Scientist: The binder covers a stretch of strands, the neighbouring loops and part of a helix on a bacterial target, the toxin co-regulated pilus biosynthesis protein Q C-terminal domain-containing protein.

The target sequence is: MFVRYETNLTFRGTQHRKGIFAAMGDLKRMKVMSEQEYYWYKSTAAWFNNNLENPKCFKEPIAPDVRFVAQSWFFNVPSLYLEKSNEVAELLKKYGITVTFRLSIKPGKIIYSDNIQLVVVPNDS

The starting minibinder, 86 residues long, is: EEEEDLLSIILLILDELFDDDDDEEVTFPASSTSTPRYKALLARFYRRFVRLAKGYAKASPARRRRYRRLFRRLFRRFFRRARRFQ

This is the structural model for those sequences.
Amino acid sequence: MFVRYETNLTFRGTQHRKGIFAAMGDLKRMKVMSEQEYYWYKSTAAWFNNNLENPKCFKEPIAPDVRFVAQSWFFNVPSLYLEKSNEVAELLKKYGITVTFRLSIKPGKIIYSDNIQLVVVPNDS
Amino acid sequence: EEEEDLLSIILLILDELFDDDDDEEVTFPASSTSTPRYKALLARFYRRFVRLAKGYAKASPARRRRYRRLFRRLFRRFFRRARRFQ
Repeated sequence: MFVRYETNLTFRGTQHRKGIFAAMGDLKRMKVMSEQEYYWYKSTAAWFNNNLENPKCFKEPIAPDVRFVAQSWFFNVPSLYLEKSNEVAELLKKYGITVTFRLSIKPGKIIYSDNIQLVVVPNDS
Repeated sequence: EEEEDLLSIILLILDELFDDDDDEEVTFPASSTSTPRYKALLARFYRRFVRLAKGYAKASPARRRRYRRLFRRLFRRFFRRARRFQ
């Protein structure tokens, strides 16, 4: 079973909703975070970069037309990944960005997997 | 180590369990995942999931059909209860 934290923001010109990391970029550009919150944001982003594979960094087939917006889903297990995601969601909510929690058994066509995350192309409908 | 392999095998089983278009999805506010009620639900689910996964990994191919039914029931029950957070 897999989970994704998803926001009410969309990528420009699309219906594809941003996850919490893309939405943090929007929050940063809004320049509303306190110095303490910004420090927390930077350290948390670094933690995810060090502890989670980023499919964009794969040297292999970056299908550029996968602008279909591949989605990252976590395993639904108690973990620091879910705990930190909840903390990001609370920061986003503080500044008016709604975050929903999605649960799915089969979130889409799998294009990458490891022990922590699943990256899928959604089954569009 | 073996649990890492178990998770990979379980991914393949989940793909088999839900043939076509059985897209069960539940959505609710992310803040609900911090509540004791949801945390208790997740803990019970995870404990049962791990027990079934260990049994599946040791099971013969014939016995694995029985485990697949048990997984399906476990997931359906979890989704039903999770909908209460919507």

Colleague: All structures and changes in binding here come from prediction, not measurement.

Scientist: Take F79L. In the binder's fourth helix, Phe79 rests against target Met1, Leu103, Ser104 and Ile105.

Colleague: This is expected to enhance affinity, and the design becomes the current lead. Leucine keeps all those partners except Ser104. A smaller, more flexible side chain may fit this hydrophobic patch better.

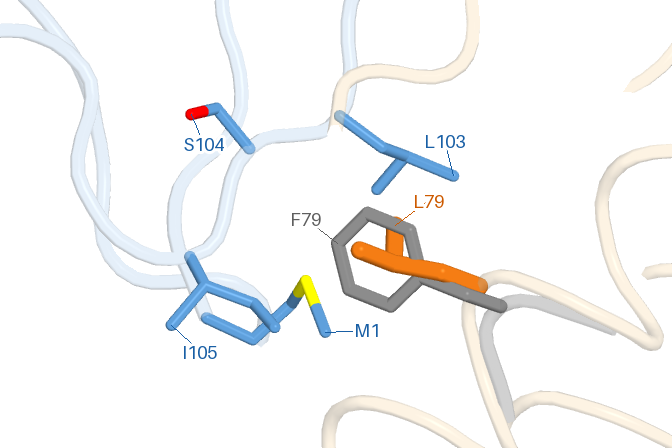
F79L beside target Met1, Leu103, Ser104 and Ile105, with the old side chain gray, the new one orange and target residues blue. These views use one predicted model apiece and draw its polar contacts as dashes; some don't hold up in repeat predictions, and the text doesn't count them.

Scientist: What about E25L with T33Q? Binder Glu25 forms a salt bridge with target Arg102, while Thr33 hydrogen-bonds to target Asn86 and touches Phe101.

Colleague: The design is expected to be a much weaker binder. It has no reliable modelled placement. Losing both polar interactions could explain that, but the substitutions cannot be judged separately.

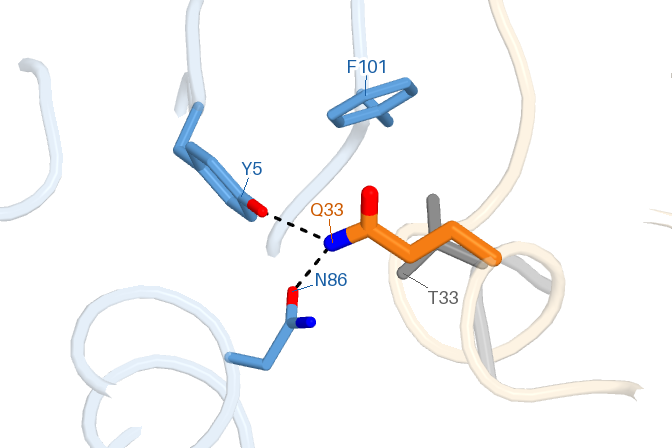
T33Q with target Tyr5, Asn86 and Phe101.

Scientist: And F28I? In the binder's strand, Phe28 pairs its backbone with target Phe101 and lies against Phe101 and Leu103.

Colleague: Affinity is expected to stay about the same, so the current lead stands. Isoleucine loses Leu103 but keeps both interactions with Phe101, suggesting the ring is dispensable.

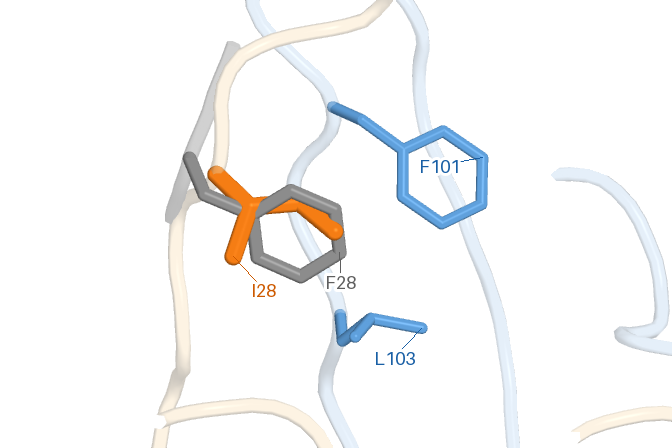
F28I with target Phe101 and Leu103.

Scientist: Suppose I10E, E25N and F28W come together. Binder Ile10 touches target Phe75, while Glu25 and Phe28 meet the target strand from Phe101 to Leu103.

Colleague: They are expected to reduce affinity sharply, and no dependable complex emerges. A charge against a hydrophobic surface, a lost salt bridge or an oversized ring might each contribute.

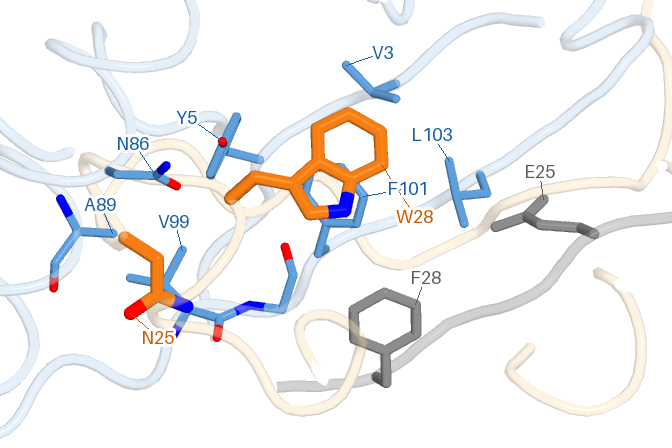
F28W and E25N, laid onto the earlier design's pose, with target residues including Tyr5, Phe101 and Leu103.

Scientist: How about L11F, E25D and F28L? Binder Leu11 also touches target Phe75, and the other two have those same strand contacts.

Colleague: This is expected to be a weaker binder. Phe11 adds target Ser113, Asp114, Asn115 and Leu118. Asp25 keeps the salt bridge and hydrogen-bonds to target Ser104, while Leu28 loses target Leu103, as isoleucine did. The contacts don't explain the decline.

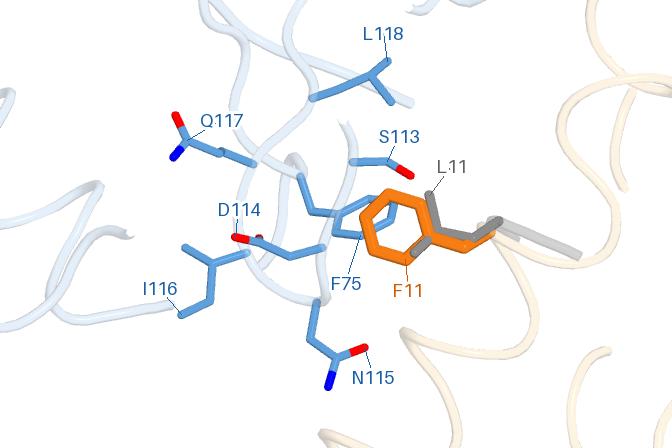
L11F with target residues including Phe75, Ser113, Asn115 and Leu118.

Scientist: Consider L14W, F18A and D23N. In the current lead, Leu14 touches target Phe2, Phe18 touches target Lys106, and Asp23 has no steady partner.

Colleague: The design is expected to be a stronger binder, and all three carry forward. From the first helix, Trp14 keeps target Phe2, reaches Lys106, Pro107, Ile110 and Leu118, and makes a backbone hydrogen bond to Lys106. Ala18 still touches that lysine, and Asn23 remains unengaged. Tryptophan's broad ring plausibly helps, though its effect is not isolated.

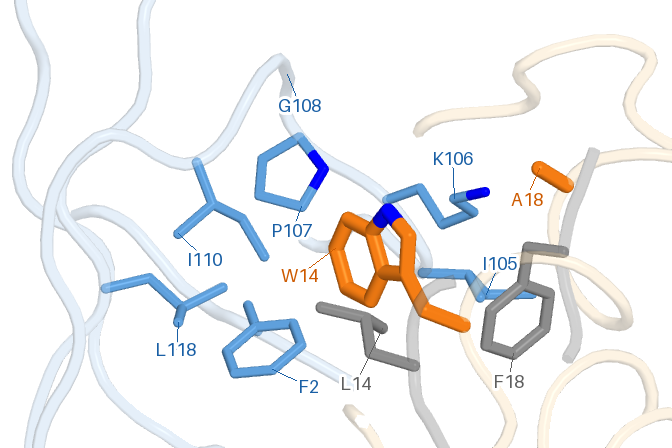
L14W and F18A with target residues including Phe2, Lys106, Pro107 and Ile110.

Scientist: What does F45Y do? Phe45, in the binder's third helix, sits against target Met1.

Colleague: It is expected to reduce affinity greatly. Tyrosine holds no steady target contact, perhaps because its hydroxyl is poorly accommodated in a nonpolar spot.

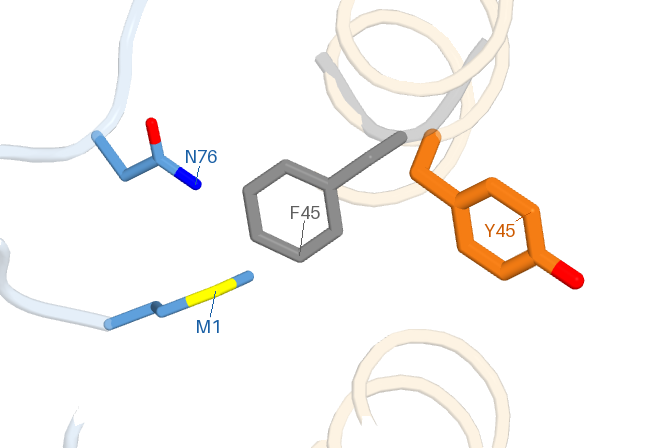
F45Y with target Met1 and Asn76.

Scientist: And A30G? Binder Ala30 nestles against target Tyr5 and Val99, pairing its backbone with Val99.

Colleague: This design is expected to be a far weaker binder. The backbone bond survives, but the packing disappears. The methyl group probably fills a small hollow, and glycine may also loosen the binder's second helix.

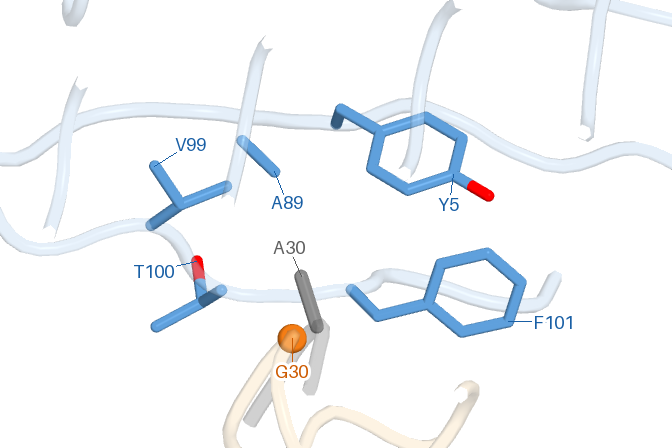
A30G with target residues including Tyr5 and Val99.

Scientist: What if F28I is paired with L42H? Binder Phe28 contacts target Phe101 and Leu103, and Leu42, in the third helix, meets target Asn76 and Pro78.

Colleague: The pair is expected to enhance affinity and joins the current lead. Ile28 again retains target Phe101. His42 lies along target Asn76, Val77 and Pro78 and hydrogen-bonds to Asn76. Since F28I alone was neutral earlier, histidine's polar match to this loop is the likelier cause.

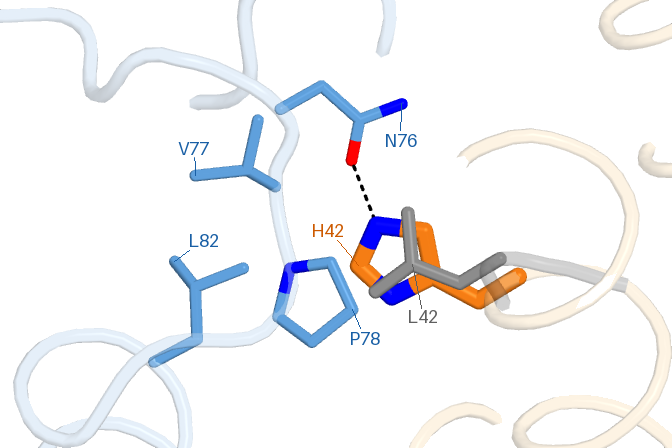
L42H with target Asn76, Val77, Pro78 and Leu82.

Scientist: Now take W14L, N23D and H42L. Binder Trp14 and His42 have the contacts described, and Asn23 now hydrogen-bonds to target Ser104 and the Lys106 backbone.

Colleague: Together they are expected to reduce affinity substantially. Leu14 retains only target Phe2, Asp23 merely grazes target Asn123, and Leu42 loses the bond to target Asn76. That suggests the replaced residues matter as a group, without ranking them.

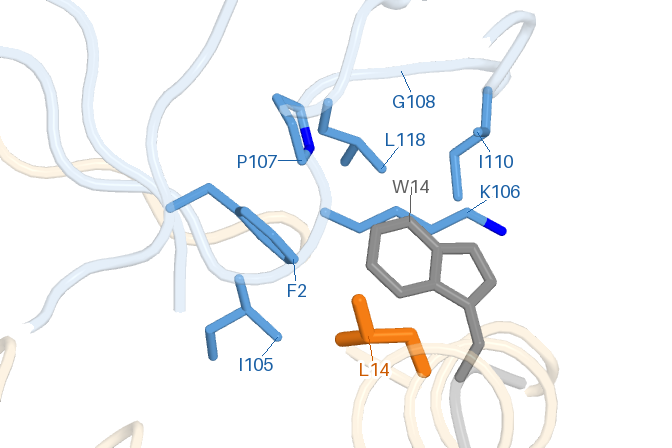
W14L with target residues including Phe2, Lys106, Ile110 and Leu118.

Scientist: What about S34N? Binder Ser34 only brushes Asn86 and Glu90 on the target helix.

Colleague: Expected affinity is essentially unchanged, and serine stays. Asparagine just skims Asn86, so this position seems peripheral.

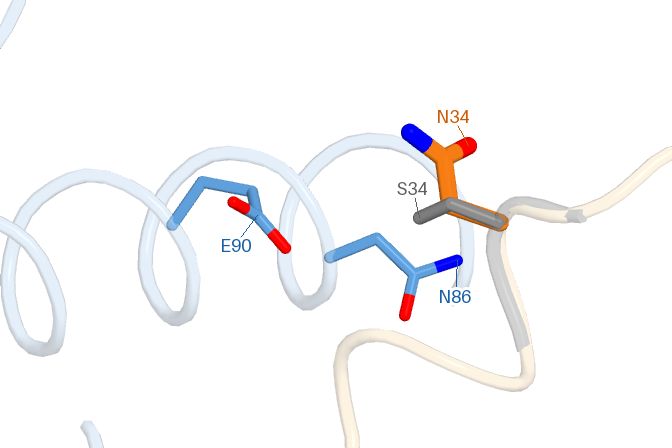
S34N with target Asn86 and Glu90.

Scientist: And E25F alone, at the binder's salt bridge with target Arg102?

Colleague: That is expected to be a weaker binder. The ring contacts target Trp73, Arg102, Ser104 and Pro107, but the salt bridge goes, as does binder Asn23's bond to Ser104. The added packing apparently cannot repay those polar losses.

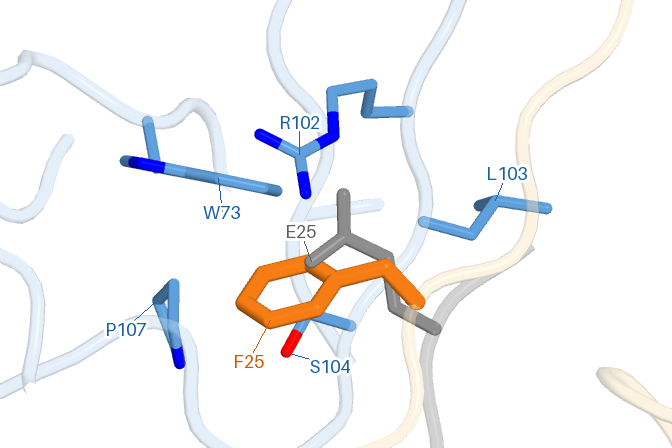
E25F with target residues including Trp73, Arg102 and Ser104.

Scientist: How do I28V, A30R and F49V fare? Binder Ile28 meets target Phe101, Ala30 meets target Tyr5, Val99 and Thr100, and Phe49 meets target Phe75.

Colleague: They are expected to reduce affinity severely, leaving no trustworthy binding arrangement. Arginine may be too large for alanine's niche, although the two valines could also cost packing.

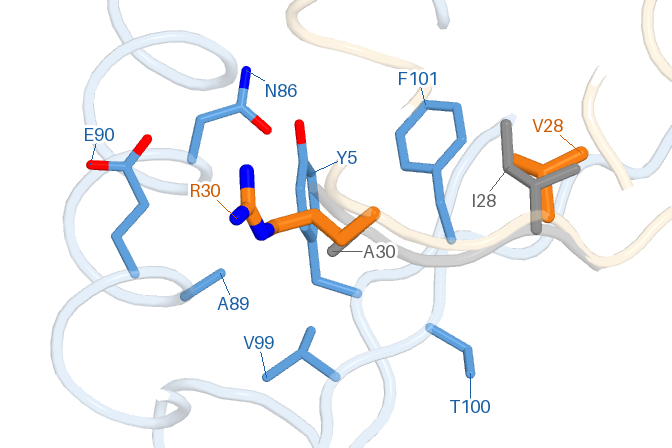
A30R and I28V with target residues including Tyr5, Val99 and Phe101.

Scientist: Consider Y46I with F75Y. Binder Tyr46 covers target Val77 and Pro78, and the binder's own Phe75 touches target Met1 and Ile105.

Colleague: The design is expected to be a weaker binder. Both positions keep their partners, so the cause is unclear. Elsewhere, binder Glu4 loses target Asn115, and target Phe75 trades binder Leu6 for Leu11, possibly reflecting a shifted first helix.

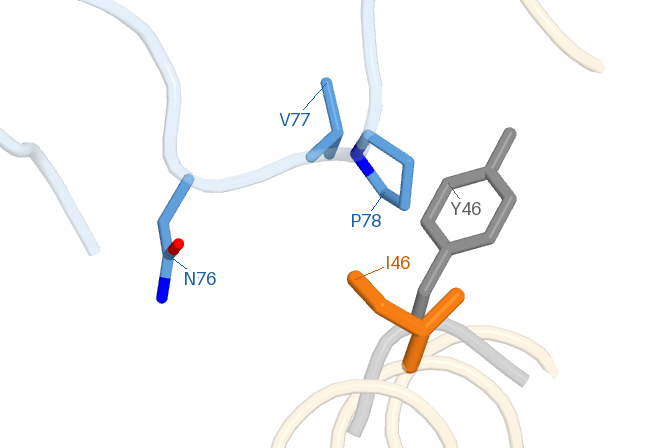
Y46I with target Asn76, Val77 and Pro78.

Scientist: What happens with Y38V? Tyr38, in the binder's third helix, leans on target Phe101.

Colleague: It is expected to reduce affinity by a wide margin. Valine makes no lasting target contact and is probably too short to reach that ring. A new backbone bond between binder Glu24 and target Ile105 does not appear to compensate.

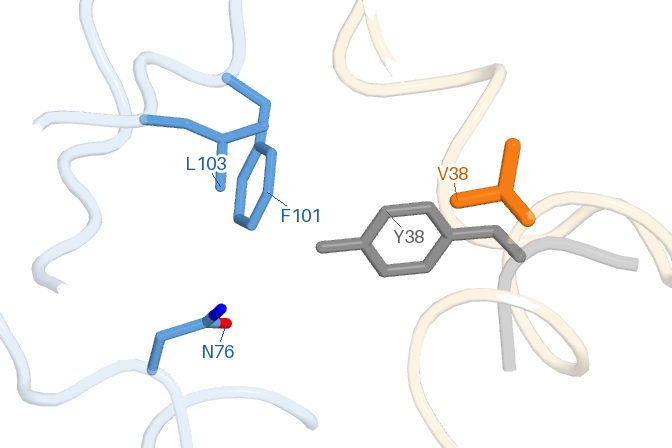
Y38V with target Asn76, Phe101 and Leu103.

Scientist: And L11K, D15R and D21S? Binder Leu11 now grazes target Ile110, Ser113 and Leu118, Asp15 grazes target Lys106, and Asp21 lacks a steady partner.

Colleague: This is expected to bind about equally well, so none carries forward. Lys11 contacts target Phe75 and Asn115, while Arg15 and Ser21 make only glancing contacts. Binder Trp14 gains partners as Glu4 and Leu6 lose theirs, so the changes may cancel.

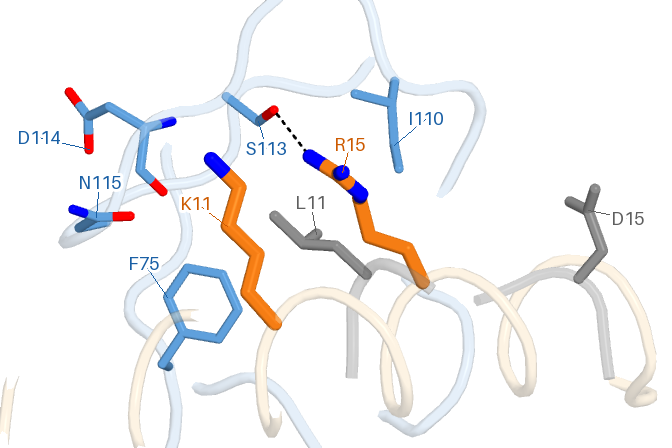
L11K and D15R, with the old binder laid onto the new pose, beside target residues including Phe75, Ile110 and Asn115.

Scientist: What about I28W with F75R? Binder Ile28 sits on target Phe101, and binder Phe75 on target Met1 and Ile105.

Colleague: The design is expected to be a much weaker binder, with no convincing placement. Tryptophan may crowd the paired strands, and arginine brings charge to a hydrophobic patch. Both designs containing Trp28 fare badly, but neither isolates it.

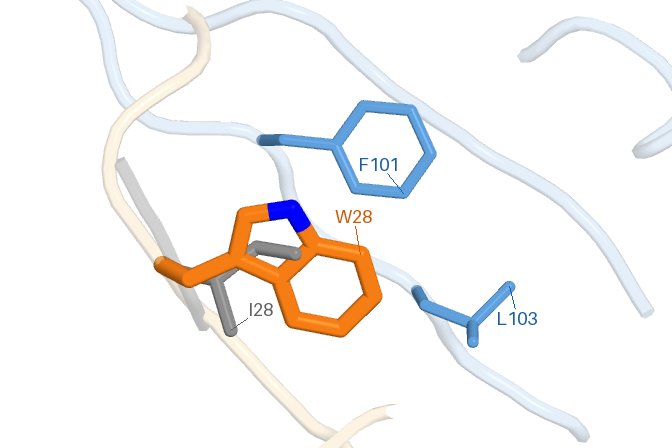
I28W with target Phe101 and Leu103.

Scientist: And E4Q? Binder Glu4 touches target Asn115 and hydrogen-bonds to it.

Colleague: Affinity is expected to hold roughly steady, and glutamate stays. Glutamine keeps the contact without the hydrogen bond, suggesting that bond contributes little.

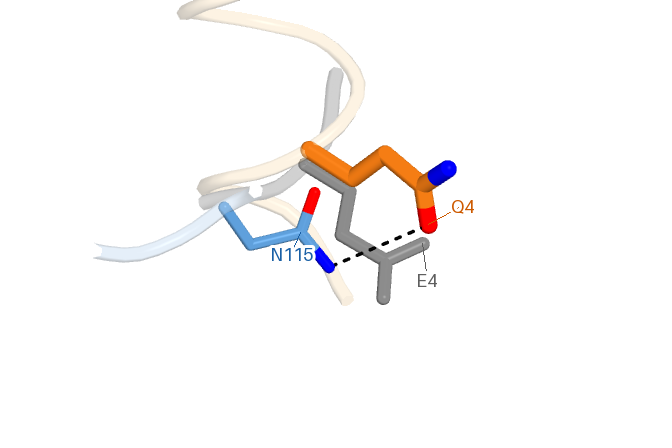
E4Q with target Asn115.

Scientist: Which design comes out best overall?

Colleague: The one carrying L14W, F18A, D23N, F28I, L42H and F79L, which is expected to be a far stronger binder than the start.

Its sequence is: EEEEDLLSIILLIWDELADDDDNEEVTIPASSTSTPRYKALHARFYRRFVRLAKGYAKASPARRRRYRRLFRRLFRRFLRRARRFQ

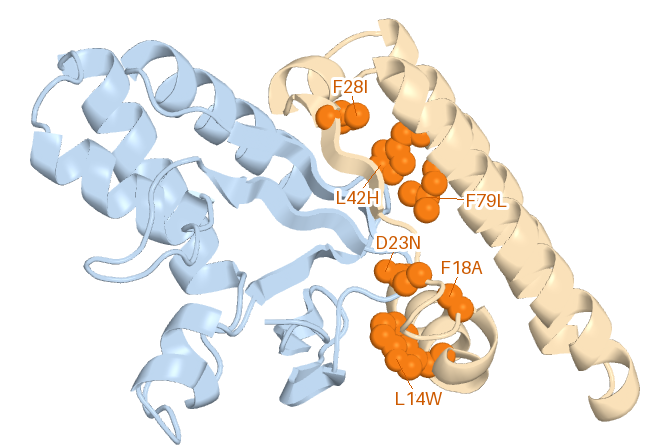
The whole final complex, with the target pale blue, the binder pale orange and side chains that differ from the start as orange spheres.

Scientist: So what does this target want from a binder?

Colleague: The predictions favor backbone pairing with target Val99, Phe101 and Leu103, supported by isoleucine or phenylalanine at binder position 28, a small alanine at 30 and the long aromatic Tyr38. Around target Met1, they favor hydrophobic binder residues: Phe45, Phe75 and Leu79. Binder Glu25 supplies a charge partner for target Arg102, and His42 a hydrogen bond for target Asn76. Binder Trp14 and Asn23 appear to suit the region around target Lys106, though that evidence comes from combined substitutions.

The predictions argue against glycine at binder position 30, valine at 38, tyrosine at 45 and a hydrophobic replacement at 25. Less certainly, they discourage tryptophan at 28, arginine at 30 and charges at 10 or 75. Extra contacts alone do not ensure higher predicted affinity, so each side chain should match the size and polarity of the surface it meets.